Biochemist: The target is a Tyr recombinase domain-containing protein from Actinomycetes, possibly just one domain of it: MEIPPQKSQRAAPLTAQQRLALLGRVLTDDTSPPRTRVAAILLLLYAQPVSRIIRLTLEDVIHDNGQIFIRFGQPPSPVPEPFSALLLDYLATRADMSTATNPNSPWLFPGRRARQPLRPEALGRQITRMGVPTIAGRSAAIRQHVQDSPSPIVADALGYHPVTTAKLAAETGTTYSRYAPGDHGQSPRPLPKRRTDDS

The starting nanobody, numbered sequentially along its chain, is: QVQLVESGGGLVQAGGSLRLSCAASGYISILNFMGWYRQAPGKERELVAGIKLLRDSTYYADSVKGRFTISRDNAKNTVYLQMNSLKPEDTAVYYCAAKELTPRNTEYWGQGTQVTVSS

Co-folded model of the target and the binder:
């Protein structure tokens, strides 16, 4: 901030260290429900917004050769320890409750009504009550991903639009600004009709 | 596809022991259950022992309690059935089974392994 913070009366963005501290706290917070902890990790670790989290199904949770994955896009994302243990604990709790309110639900996060997922507003409130800021936390997560991997790869794996991850990569100063795959950046080419193409 | 490979069957004298193993591979969804069923000639297939994989909780048929122990090796996705104090009435084909967590609750079966207990 070159000028006094009063011009930006919003809270500072979540730093990488703050995000990691929140991840560690959520992973060790035995006082919070496993469901809310899993959802918070999906947001903080995989940059998944609440609106996508509620649409995950049991079939999106994959086991392959002793490793657990979650399908947010292609390829499925690995689930490392200790998050894998928390996820399995949640799945066990979910299985125990399946006969009460929403039996045979396909949703990773079943709602109160038959065949419905959790409402996004309810899950969002539960996450923020744990002290996890959903907007700032997800923003920090996706920015970290585009720093660590090429933006088209991040978009495919996490289900983001390639334009979105390309913009975020450019904002963070990474060298992985690959919105136009197949371009070898040897010579710039004129775009045919860039000014009028609003899709 | 889920594949279940049993091993460890054979011929043993009454009072002896055998250890069955079942290795699960190729599955895509989380398994919620693995267990052992047996089918003796002329009888219906019965659940002998099972383990709910998410809770590590076990089940035993009354006829085998205290003699059989089911266990798992998480690193290898393998389930074992330790069978002690075997009796001739334990003679059967033993089948490994697994069930997915998904709503379809798909069941998978091994090809079976023969256990024969001689007098």
């Amino acid at each position: 901030m070159e000028i006094p913070p009063q011009k930006s009366q919003r809270a500072a963005p979540l730093t990488a260290q703050q995000r990691l501290a929140l991840l560690g706290r959520v992973l060790t917070d035995d006082t919070s429900p496993p469901r809310t902890r899993v959802a918070a990790i999906l947001l903080l670790l995989y940059a998944q917004p609440v609106s996508r989290i509620i649409r995950l199904t049991l079939e999106d949770v994959i086991h392959d050769n002793g490793q657990i994955f979650i399908r947010f896009g292609q390829p499925p994302s690995p689930v490392p320890e200790p998050f894998s243990a928390l996820l399995l604990d949640y799945l066990a709790t979910r299985a125990d409750m399946s006969t009460a309110t929403n039996p045979n639900s396909p949703w990773l996060f079943p709602g109160r009504r038959a065949r419905q997922p959790l409402r996004p507003e309810a899950l969002g409130r539960q996450i923020t009550r744990m002290g996890v800021p959903t907007i700032a936390g997800r923003s920090a997560a996706i920015r970290q991903h585009v720093q660590d991997s090429p933006s088209p790869i991040v978009a495919d794996a996490l289900g983001y639009h390639p334009v979105t991850t390309a913009k975020l990569a450019a904002e963070t100063g990474t060298t992985y600004s690959r919105y136009a795959p197949g371009d070898h950046g040897q010579s710039p080419r004129p775009l045919p009709k860039r000014r009028t193409d609003d899709s | 596809q889920v594949q279940l490979v049993e091993s460890g069957g054979g011929l043993v004298q009454a009072g002896g022991s055998l250890r069955l193993s079942c290795a699960a591979s190729g599955y895509i969804s989380i398994l919620n259950f693995m267990g052992w069923y047996r089918q003796a000639p002329g009888k219906e297939r019965e659940l002998v022992a099972g383990i709910k994989l998410l809770r590590d909780s076990t089940y035993y048929a009354d006829s085998v309690k205290g003699r059989f122990t089911i266990s798992r090796d998480n690193a290898k996705n393998t389930v074992y059935l330790q069978m002690n104090s075997l009796k001739p009435e334990d003679t059967a084909v033993y089948y490994c089974a697994a069930k997915e967590l998904t709503p379809r609750n798909t069941e998978y079966w091994g090809q079976g392994t023969q256990v024969t207990v001689s007098s």

Structural biologist: All the structures and binding effects here are predictions from modelled interfaces, not measurements.

Biochemist: What does L101W + T102N + P103Q do in the binder's CDR3?

Structural biologist: Predicted binding is greatly reduced. In the starting design, L101 rests against the target's L58 and L91, T102 grazes L58 and E59, and P103 meets the target's N104 and P106. The variant has no reliable placement. Tryptophan may be too bulky for the leucine's site, but any of the replacements could be responsible.

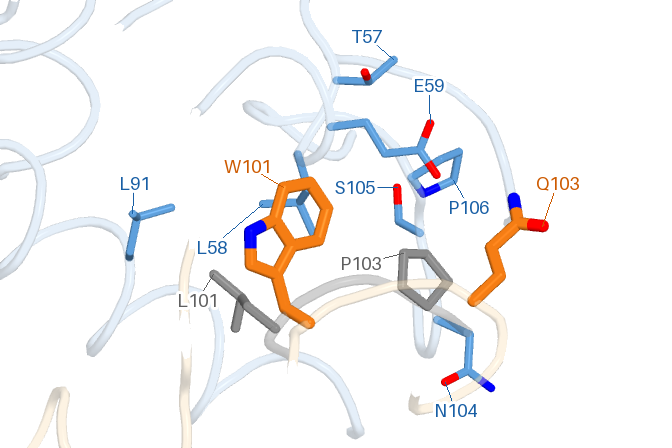
L101W and P103Q laid onto the earlier pose near target L58, L91, N104 and P106, with old side chains gray, new ones orange and target residues blue. Throughout, dashed lines are the polar contacts of just the one model drawn; the text goes by what most predictions agree on, which may be fewer bonds.

Biochemist: And T102S + R104D + N105G, in the same loop?

Structural biologist: Predicted binding is reduced, so the starting design remains the incumbent. The binder's R104 forms a salt bridge with the target's E59, which aspartate only brushes. Putting like charges together is a plausible cost, though it isn't isolated here. S102 keeps threonine's marginal contacts, and binder position 105 has no consistent partner either way.

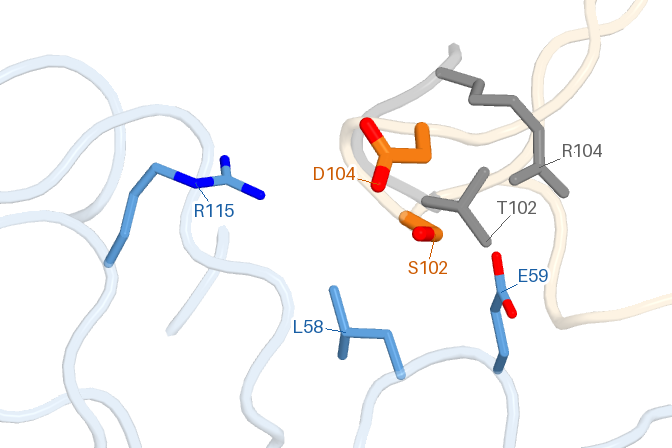
T102S and R104D beside target L58, E59 and R115.

Biochemist: How about S29R + K99R + P103A?

Structural biologist: Predicted binding is improved, and this becomes the incumbent. In CDR1, S29 only skims the target's V61 and H63, whereas R29 lies against E59, where a positive charge should be welcome. In CDR3, A103 keeps proline's contact with target P106 but not with N104, and position 99 stays out of steady contact. The binder's I30 shifts from target V61 to I68, and its R55 gains a hydrogen bond to T93. Its R104 loses the E59 salt bridge, so that pairing appears dispensable.

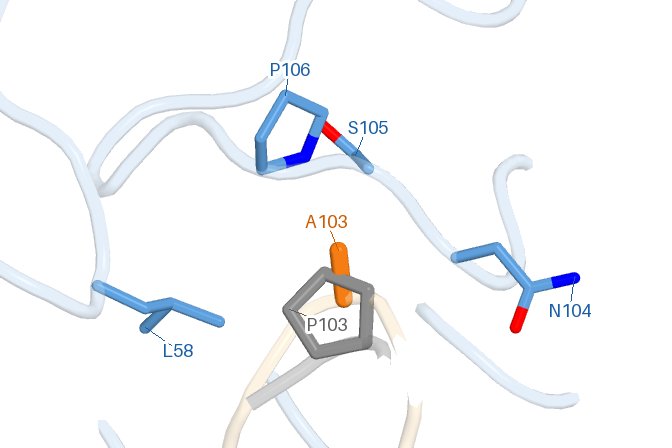
P103A next to target L58, N104, S105 and P106.

Biochemist: What happens with L54Y alone, in CDR2?

Structural biologist: There is a large reduction in predicted binding. L54 nestles against L91 and A92 on a target helix, and with tyrosine the complex can't be modelled with confidence. I infer that this nonpolar patch accommodates a branched aliphatic side chain better than a long, rigid ring with a hydroxyl.

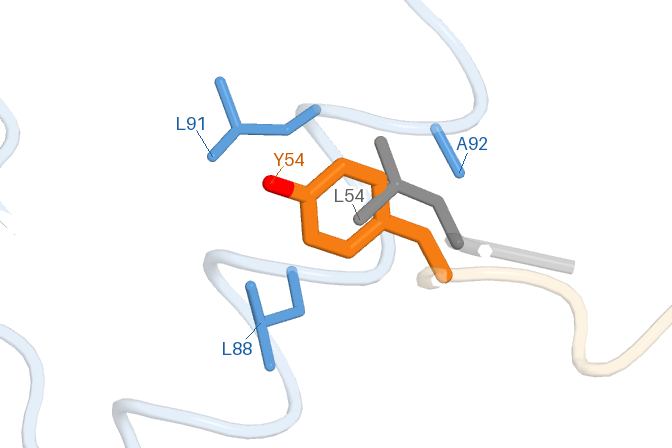
L54Y by target L88, L91 and A92.

Biochemist: What about R29S + N32D + A103P?

Structural biologist: Predicted binding is sharply reduced. Two replacements restore starting residues, and the old contacts return: S29 gives up the target's E59, P103 touches its N104 as well as P106, and I30 moves from I68 back to V61. Neither asparagine nor aspartate has a steady partner at CDR1 position 32. Undoing earlier changes probably contributes, and an extra negative charge may suit this acidic surface poorly.

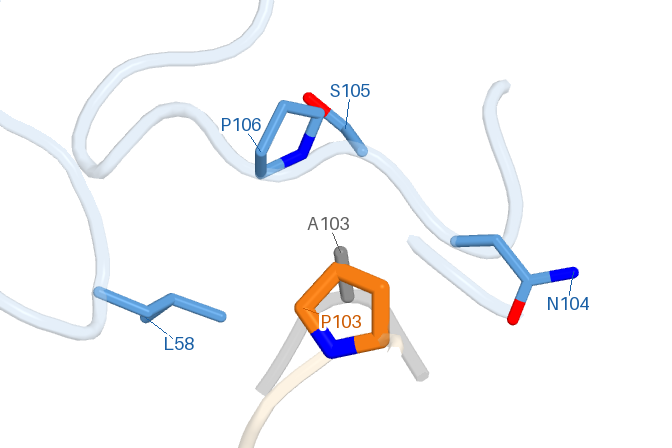
A103P alongside target L58, N104, S105 and P106.

Biochemist: Where does Y27N + L54S + R55V leave things?

Structural biologist: With predicted binding much reduced. In the incumbent, Y27 in CDR1 leans on the target's H63, and L54 covers L91 and A92. R55 in CDR2 forms salt bridges with target D89 and D96, hydrogen-bonds to T93 and lies against A92. The variant has no dependable pose. Shorter side chains and a lost charge plausibly give up too much of that interface.

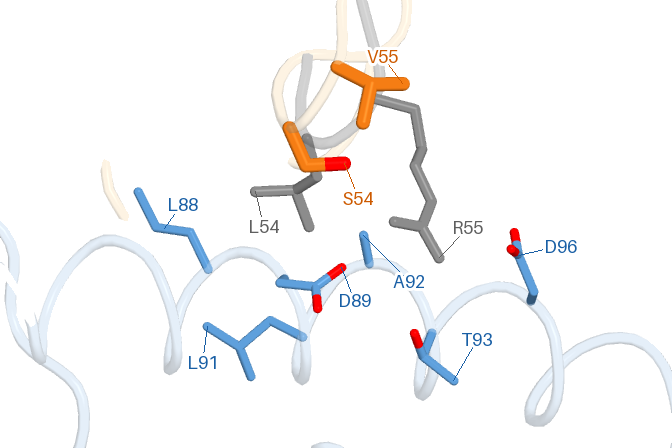
L54S and R55V laid onto the earlier pose, by target D89, L91, A92, T93 and D96.

Biochemist: And K52G + L54F + R55D, all in CDR2?

Structural biologist: Again, predicted binding is greatly reduced, and no convincing arrangement emerges. The incumbent's K52 just reaches the target's D96, while R55 pairs with D89 and D96. The variant removes both positive charges and introduces a negative one, which should disfavor that acidic helix. It also puts a ring in place of L54, so the causes can't be separated.

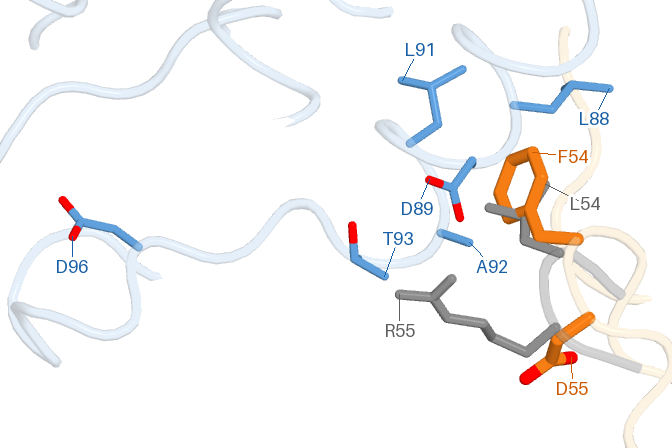
L54F and R55D near target D89, L91, A92 and D96.

Biochemist: What does N32I do by itself in CDR1?

Structural biologist: Predicted binding is improved, making this the new incumbent. Asparagine has no steady contact, but isoleucine settles against the target's A95. The binder's L101 now reaches A95 too, and its K52 forms a salt bridge with D96. A nonpolar side chain seems to complete a hydrophobic cluster around the alanine's methyl group, perhaps seating its neighbors better.

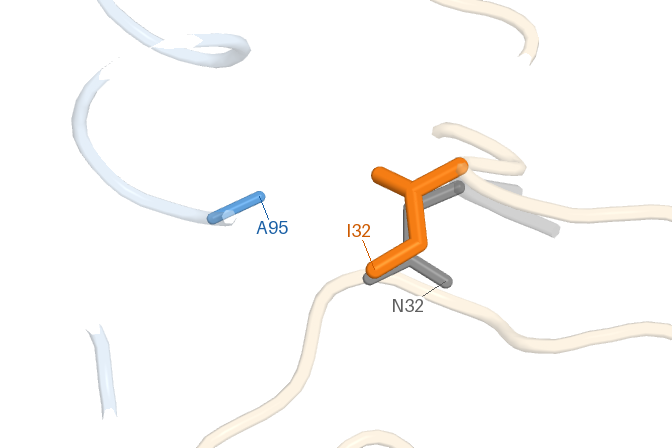
N32I beside target A95.

Biochemist: And T102I in CDR3?

Structural biologist: That leaves predicted binding severely reduced. T102 makes only glancing contact with the target's L58, yet the isoleucine variant has no trustworthy pose. So slight a contact doesn't explain the loss. The larger side chain may crowd the site, or the loop's shape may depend on a small residue with a hydroxyl.

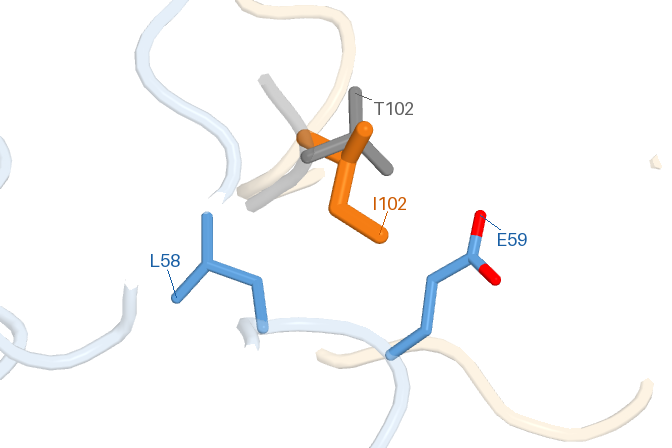
T102I near target L58 and E59.

Biochemist: How does L54F fare on its own?

Structural biologist: Predicted binding is reduced by a wide margin. Leucine's fit against the target's L91 and A92 gives way to an uncertain placement. Phenylalanine lacks tyrosine's hydroxyl and still fares badly, which suggests that the ring's size or shape is the difficulty. Being hydrophobic is apparently not enough here.

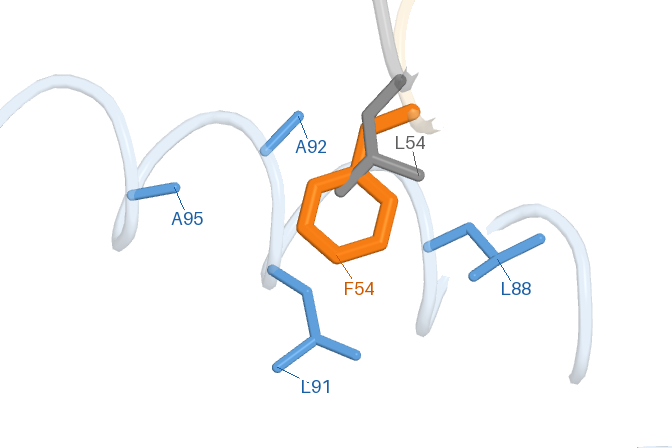
L54F among target L88, L91, A92 and A95.

Biochemist: What comes of Y27F + R55W + A103R?

Structural biologist: A large reduction in predicted binding, with no credible pose. The incumbent has Y27 on the target's H63, A103 on P106, and R55 engaging A92, T93 and D96. Phenylalanine keeps the ring at 27, but tryptophan can't form a salt bridge, and arginine is much longer than alanine. Those two are likelier causes, though neither is isolated.

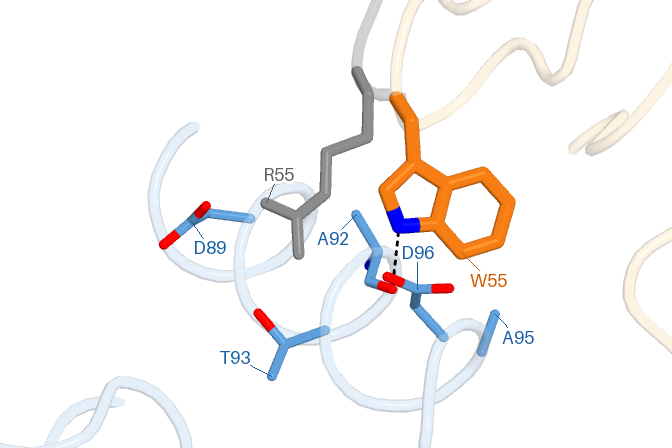
R55W by target D89, A92, T93 and D96.

Biochemist: What about I28T + L53V + S57T?

Structural biologist: Predicted binding is improved, and the variant takes over as the incumbent. In CDR1, T28 keeps isoleucine's main-chain hydrogen bond with the backbone of target H63, an interaction that needs no particular side chain. CDR2 positions 53 and 57 have no lasting target contact before or after. The contacts don't account for the gain, and no single replacement can take the credit.

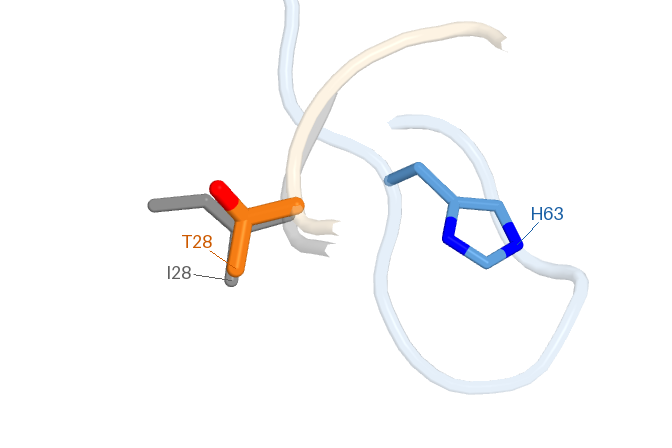
I28T next to target H63.

Biochemist: And I32T + A103V + R104D?

Structural biologist: Predicted binding is reduced. T32 loses isoleucine's contact with the target's A95, and the L101 contact with A95 and the K52 salt bridge to D96 go too. That mirrors N32I, making position 32 a likely contributor. V103 lies against target N104 and P106 but lacks the backbone hydrogen bond that A103 now makes with N104. At binder position 104, aspartate loses arginine's faint contact with that same target asparagine.

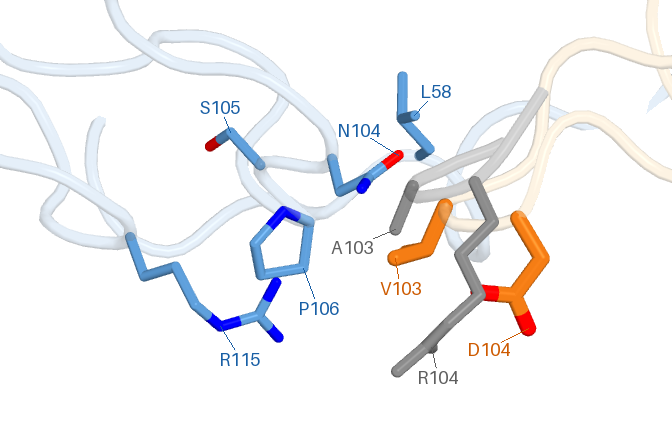
A103V and R104D near target N104, P106 and R115.

Biochemist: What is the effect of Y27S + R29Y + L54W?

Structural biologist: Predicted binding is heavily reduced, and the binder has no well-defined position. The incumbent's Y27 rests on the target's H63 and makes a hydrogen bond involving the backbone, R29 meets E59, and L54 fits against L91 and A92. Tryptophan at 54 is suspect, given the other aromatics there, but losing the ring at 27 or the charge at 29 could also matter.

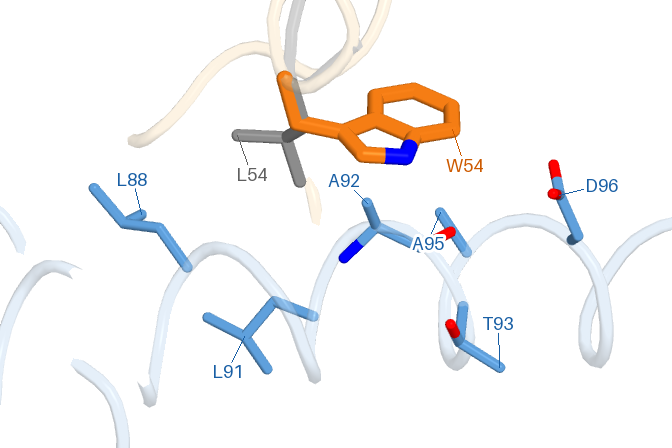
L54W laid onto the earlier pose, by target L88, L91, A92 and A95.

Biochemist: And R29S + A103P + R104D?

Structural biologist: Here predicted binding is greatly reduced, with no reliable model of the complex. The variant removes R29, which lies against the target's E59, and reverses the charge of the binder's lightly engaged R104. Proline also replaces A103, which touches target P106 and hydrogen-bonds to the N104 backbone. Lost positive charge and a more constrained loop are both plausible causes.

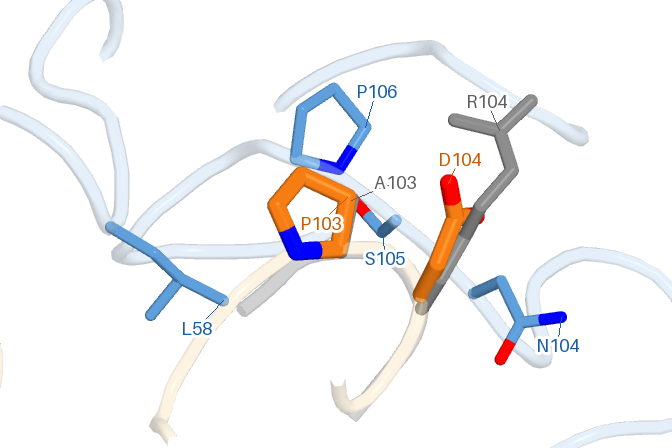
A103P and R104D beside target L58, N104, S105 and P106.

Biochemist: Which design is best overall?

Structural biologist: The one carrying I28T + S29R + N32I + L53V + S57T + K99R + P103A. Its predicted binding is greatly improved over the start, and its interface is modelled with confidence.

Its sequence is: QVQLVESGGGLVQAGGSLRLSCAASGYTRILIFMGWYRQAPGKERELVAGIKVLRDTTYYADSVKGRFTISRDNAKNTVYLQMNSLKPEDTAVYYCAARELTARNTEYWGQGTQVTVSS

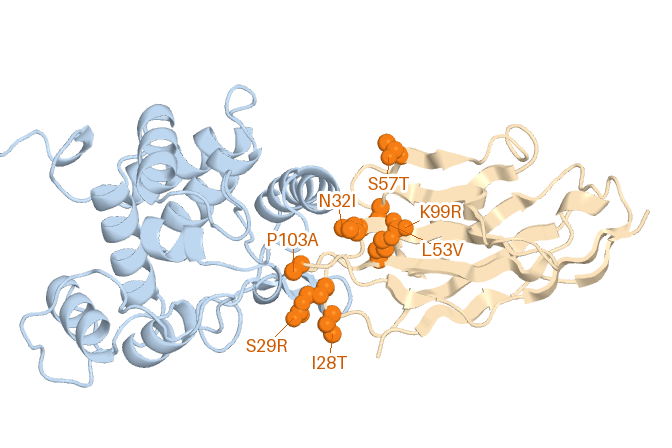
The final complex, with the target pale blue, the binder pale orange and side chains that differ from the start as orange spheres.

Biochemist: So what does this target want from a binder?

Structural biologist: The predictions favor aliphatic side chains on its nonpolar patches: I30 against target V61, I68 and L88, I32 against A95, L54 against L91 and A92, and L101 against L58, L91 and A95. Single replacements support isoleucine at 32 and leucine at 54 most directly.

Around those, they favor positive residues facing the target's acids: R29 by E59, K52 with D96, and R55 with D89, also hydrogen-bonding to T93. The binder's Y27 and the backbone of T28 hold the target's strand at H63, while a small A103 meets the loop at N104 and P106.

They argue against aromatics at binder position 54 and isoleucine in place of T102. Less certainly, since these come only in combinations, they disfavor giving up R29 or R55, enlarging L101, returning to a polar residue at 32, and placing aspartate at 32, 55 or 104.